Fitting a minibinder to a polyketide cyclase family protein

How do you cover a patch of oily side chains while satisfying the polar and charged groups around it? That is the problem posed by this site on a polyketide cyclase / dehydrase and lipid transport protein. All structures and binding outcomes here come from computation, not measurement.

Target sequence: MPKLEYFVPVNASLQTIWDVLLDRIEHPERYMQGIDSFEFLESTEDYAVREILIQGFPLRERITIDERLGEVRYALQDHPLFQGDVYNALIPPAHNDPKALPVVQFRMDWQPLNSEAQSAEAEGAPLLEASLKDAVHYVRDLAEHIEVKKSQANPV

Starting binder sequence: EEFKLSEEREKEIKERHKEIVKFFKRLFKRLSPNLDESEALYFLIPFMLPFLHFLVFPDDIFKEVLED

The binder has 68 residues and three helices. Its first helix offers arginines to the target's Glu123 and Asp134, its second meets hydrophobic residues such as Phe57 and Trp110 of the target, and its third lies beside the target's Ile54 and Gln55. Each mutant carries one swap in the binder and is compared with the baseline, the best design so far.

1. P50L, in the second helix, greatly increases predicted affinity. Proline sits against the target's Met108, Trp110 and Leu128; leucine keeps Trp110 and reaches His79 and Phe82. The binder's Pro46 also gains a backbone hydrogen bond to target His79. Leucine probably fills this aromatic pocket better, and it restores the backbone NH that proline lacks. This mutant becomes the baseline.

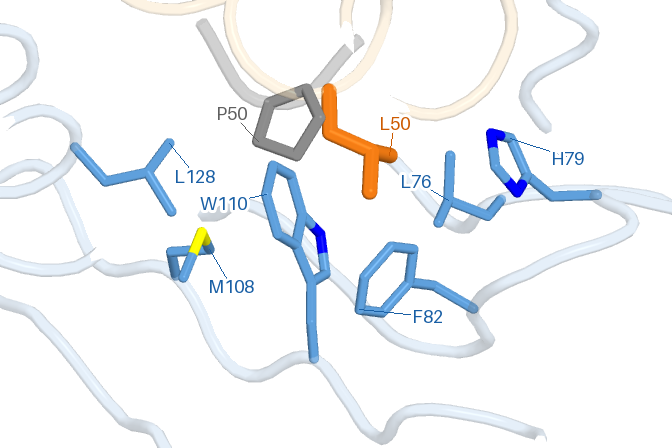
P50L, with the old side chain in gray, the new one in orange, and target residues including His79, Phe82 and Trp110 in blue. Throughout, dashed lines are the polar contacts of just the one model drawn; the discussion ignores those that don't recur across predictions.

2. F54W, in the loop after the second helix, is predicted to impair binding. Tryptophan retains the target's Met108, Ser131, Leu132 and Ala135 but loses Val86, Phe106 and Leu128. The larger ring may be unable to settle as deeply as phenylalanine.

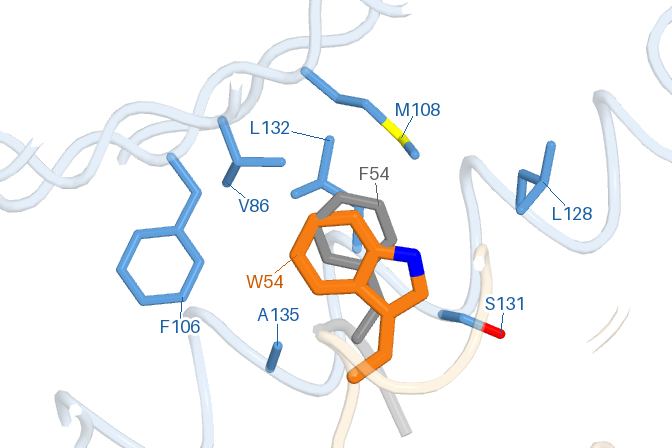
F54W among target residues including Val86, Phe106, Met108 and Leu132.

3. L66H, in the third helix, is expected to hurt. Leucine rests against the target's Gln55, whereas histidine finds no lasting partner, and binder Phe54 loses touch with target Leu128. The leucine may help seat this end of the binder.

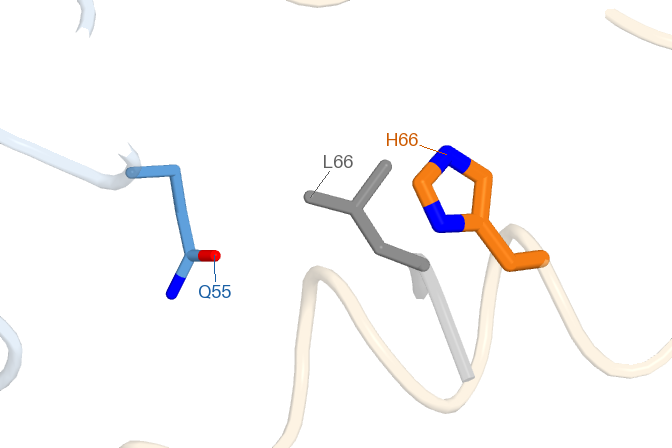
L66H beside the target's Gln55.

4. L52S, at the end of the second helix, is disfavored by the calculation. Leucine nestles against the target's Met32 and Ile54, which serine only grazes. A small polar group is probably poor cover for these greasy side chains.

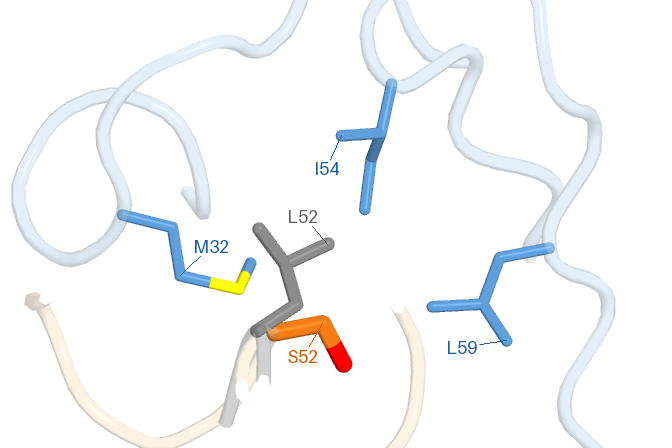
L52S with the target's Met32, Ile54 and Leu59.

5. With F23W, in the first helix, predicted affinity decreases. Both rings lie against the target's Glu123, Gly124 and Leu127, so the contacts do not explain the loss.

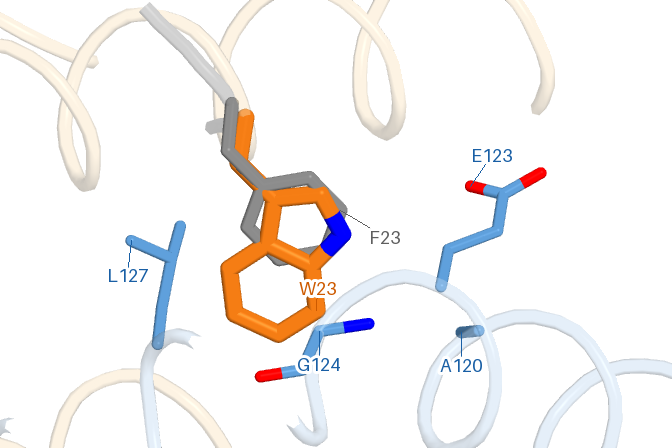
F23W alongside the target's Ala120, Glu123, Gly124 and Leu127.

6. F51R, in the second helix, is predicted to be very harmful. Arginine trades phenylalanine's packing against the target's Leu127 and Leu128 for a salt bridge to Asp134. The binder shifts, and its Pro46 loses the hydrogen bond to target His79. The new charge pair apparently cannot repay the lost hydrophobic fit.

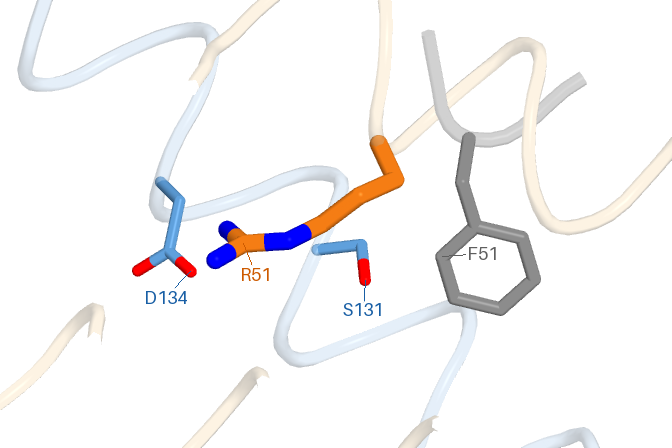
F51R near the target's Ser131 and Asp134, with the old binder laid onto the new pose.

7. E1H, at the binder's N-terminus, is predicted to improve binding. Neither residue makes sustained contact with the target, although a hydrogen bond appears elsewhere, between binder His17 and target Gln33. Any benefit seems indirect, and the contacts do not reveal how it arises. E1H joins P50L in the baseline.

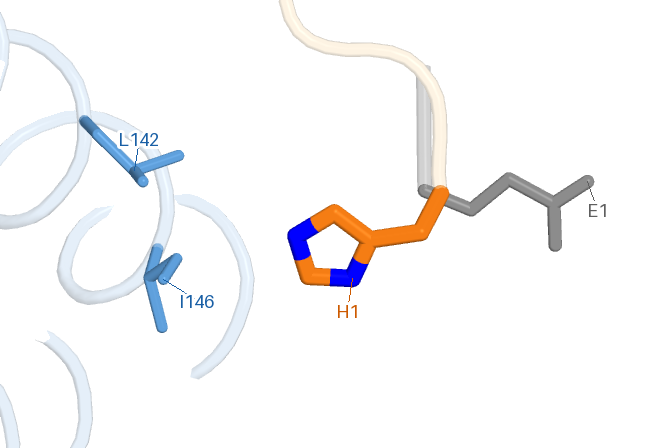
E1H with the target's Leu142 and Ile146.

8. D59G, in the loop before the third helix, sharply decreases predicted affinity. Aspartate only brushes the target's Gln33 and Gly34, and glycine still brushes Gln33, so direct contact explains little. Glycine may loosen the loop, which would fit the loss of binder His17's hydrogen bond to that glutamine.

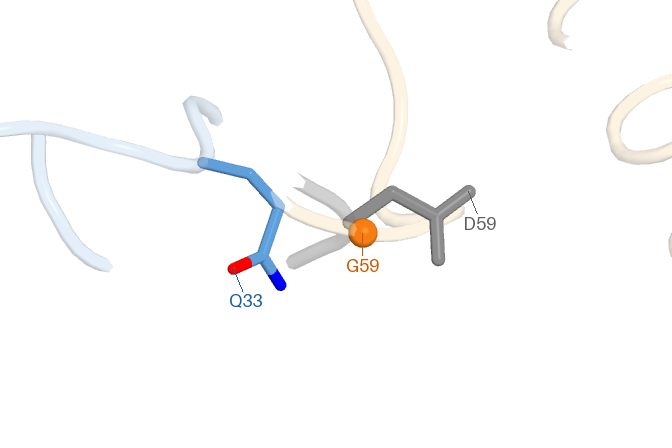
D59G next to the target's Gln33.

9. The calculation strongly disfavors F47I, in the second helix. Phenylalanine touches the target's Phe82, Ala120 and Glu121; isoleucine keeps only Ala120 and picks up Leu81. The shorter, branched side chain probably cannot span the space that the ring fills.

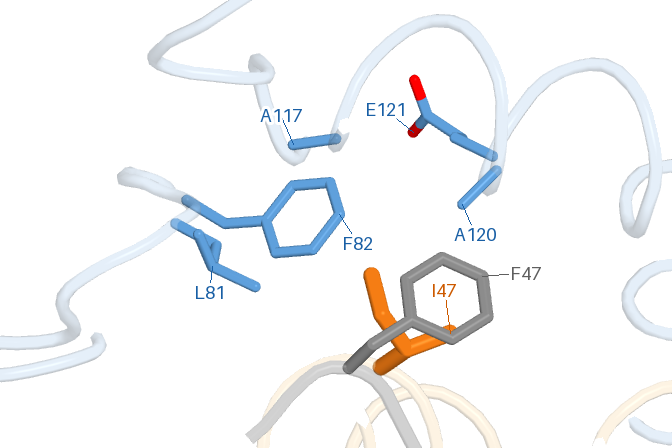
F47I among target residues including Leu81, Phe82, Ala120 and Glu121.

10. L35K, in the loop between the first two helices, is predicted to be harmless, with no clear gain. Leucine has no regular target partner, while lysine forms a salt bridge with the target's Glu116. Competition from water may leave that pairing worth little. The baseline keeps leucine.

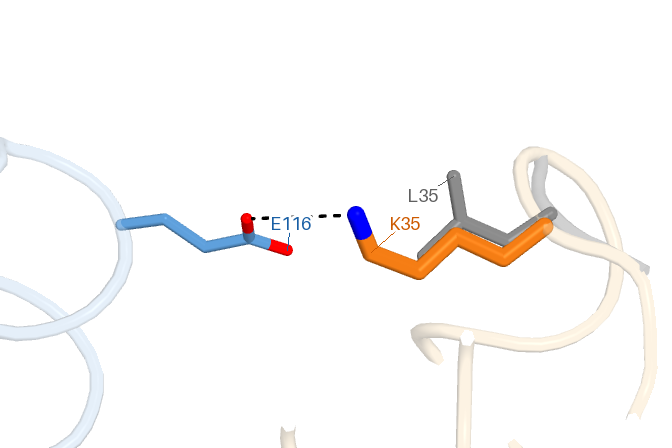
L35K with the target's Glu116.

11. Y42F, in the second helix, is predicted to be harmful. Tyrosine skims the target's Pro80; without the hydroxyl, the ring leans on the target's Phe57. Meanwhile, binder Leu49 loses its hold on target Phe57 and Leu59, so the new contact may displace more useful packing.

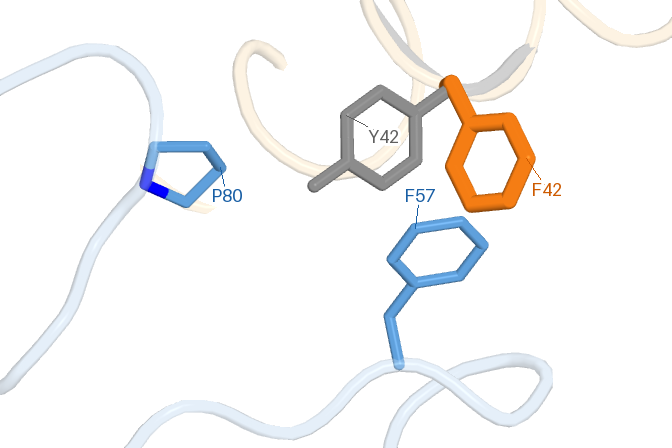
Y42F near the target's Phe57 and Pro80.

12. F3M, near the N-terminus, is expected to hurt considerably. Methionine reaches the same target residues as phenylalanine: Tyr138, Asp141, Leu142 and His145. These partners alone do not explain the drop, though a rigid, flat ring may suit them better than a flexible chain. Binder His17 also loses its bond to target Gln33.

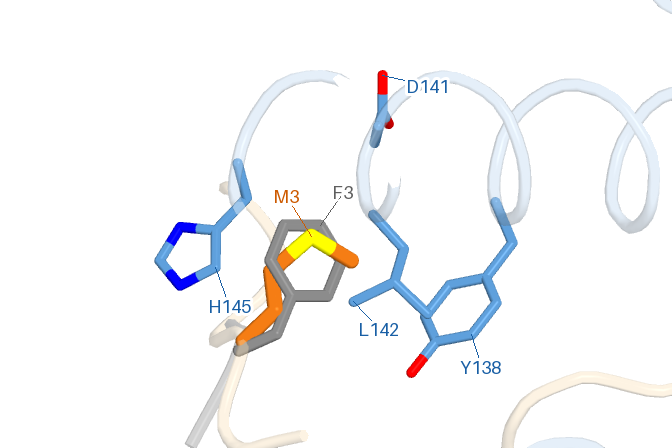
F3M with the target's Tyr138, Asp141, Leu142 and His145.

13. L5I, in the same terminal stretch, leaves predicted affinity about the same. Either isomer rests on the target's Tyr138, suggesting that the position of the branch matters little here. The swap is not carried forward.

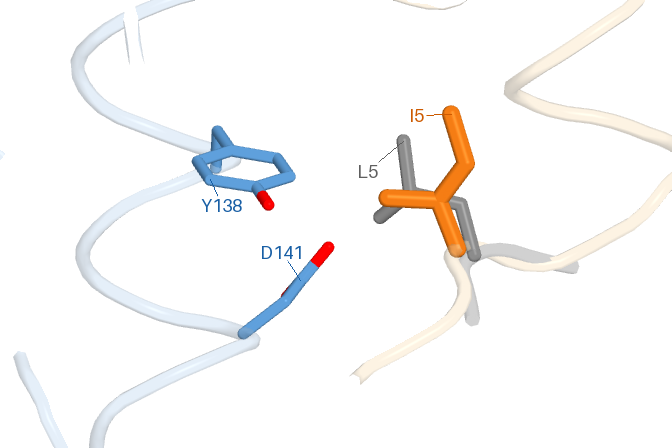
L5I beside the target's Tyr138 and Asp141.

14. I45T, in the second helix, is predicted to impair binding severely. Isoleucine contacts the target's Gln55 and Phe57, while threonine keeps only Phe57, and binder His17 and Leu55 both let go of target Gln33. Threonine is similarly branched, so its smaller size and polar hydroxyl are the likely causes.

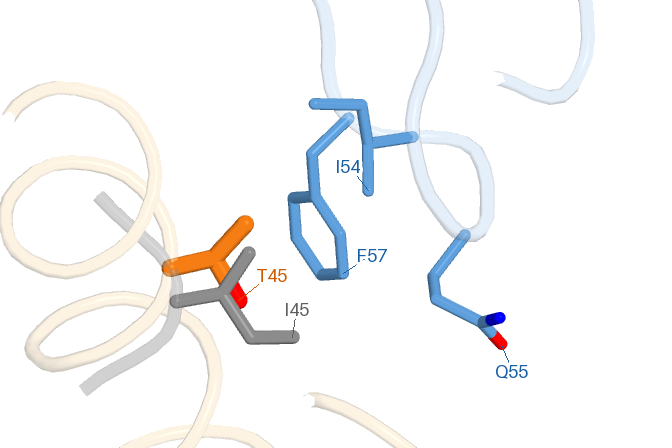
I45T with the target's Ile54, Gln55 and Phe57.

15. With F57N, in the binder loop after the second helix, predicted affinity decreases steeply. Phenylalanine's backbone donates or accepts a hydrogen bond with the target's Gln33; asparagine touches that residue but loses the bond. Since the bond involves the main chain, the ring may serve to hold the loop in shape.

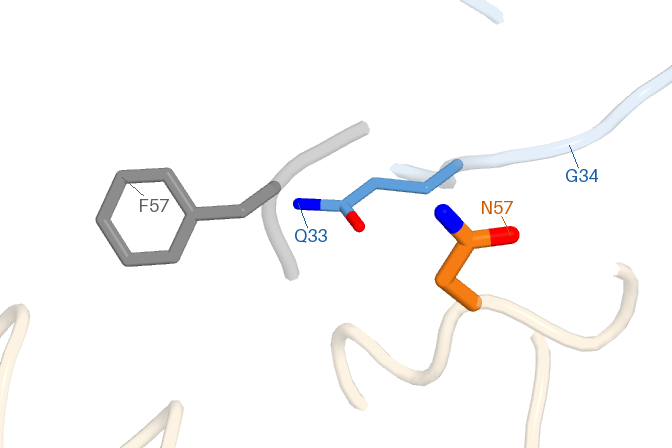
F57N near the target's Gln33 and Gly34, with the old binder laid onto the new pose.

16. F62I, in the third helix, is heavily disfavored by the calculation. The ring bridges the target's Gln33 and Ile54, whereas isoleucine meets Gln55 instead. Binder Ile45 loses that same Gln55, and binder Leu50 loses target Met108, hinting that the disturbance spreads into the central packing.

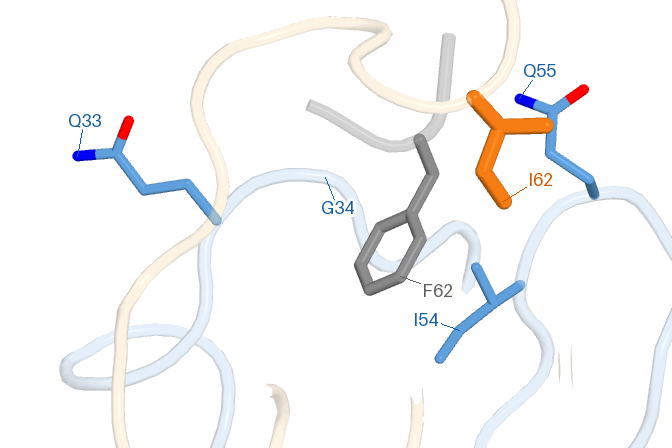
F62I with the target's Gln33, Gly34, Ile54 and Gln55.

17. L55S, in the loop after the second helix, is expected to hurt badly. Leucine presses against the target's Gln33, while serine makes only glancing contact with Tyr31. Binder His17 loses its bond to target Gln33, and binder Pro46 parts from target Phe57 and Leu81. Leucine's bulk probably braces the surrounding interface.

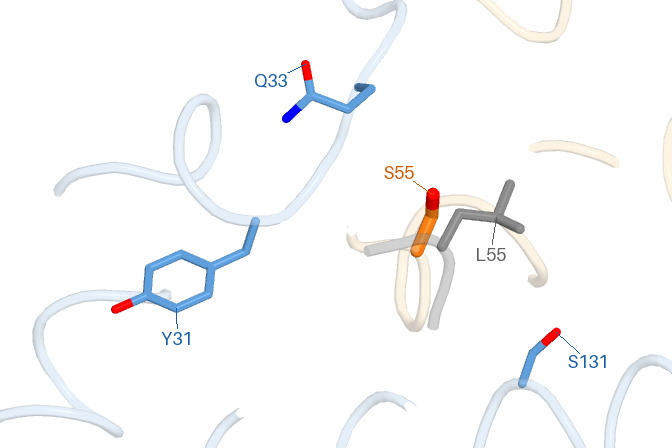
L55S among the target's Tyr31, Gln33 and Ser131.

The best design overall is E1H/P50L, with predicted affinity far above that of the starting binder.

Final binder sequence: HEFKLSEEREKEIKERHKEIVKFFKRLFKRLSPNLDESEALYFLIPFMLLFLHFLVFPDDIFKEVLED

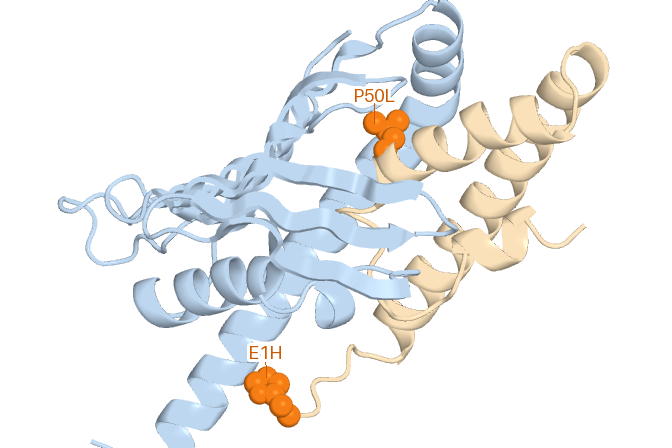
The final complex, with the target in pale blue, the binder in pale orange and the E1H/P50L side chains as orange spheres.

For this target, the predictions favor a closely fitted hydrophobic center on the binder. Leucine at position 50 does much better than proline, and in the final model it reaches the target's Phe82, Met108, Trp110, Glu121 and Leu128. Around it, the calculation prefers phenylalanine at binder positions 47, 51 and 54, and aliphatic bulk at Ile45 and Leu52. Farther out, it favors the binder's Phe3, Phe23, Tyr42, Phe62 and Leu66, while position 5 accepts leucine or isoleucine.

The predictions also favor preserving the arrangement around the target's Gln33, including binder Leu55, Phe57 and Asp59. Binder His17's hydrogen bond to that glutamine appears with histidine at position 1 and disappears in every later mutant with a large predicted loss, although it may be a sign of good seating rather than its cause. The swaps to avoid, by these predictions, are enlarging Phe23 or Phe54 to tryptophan, replacing interface rings with aliphatic chains, making hydrophobic contacts polar and putting glycine at position 59. Neither new salt bridge increases predicted affinity, so shape and hydrophobic fit look like the better places to start.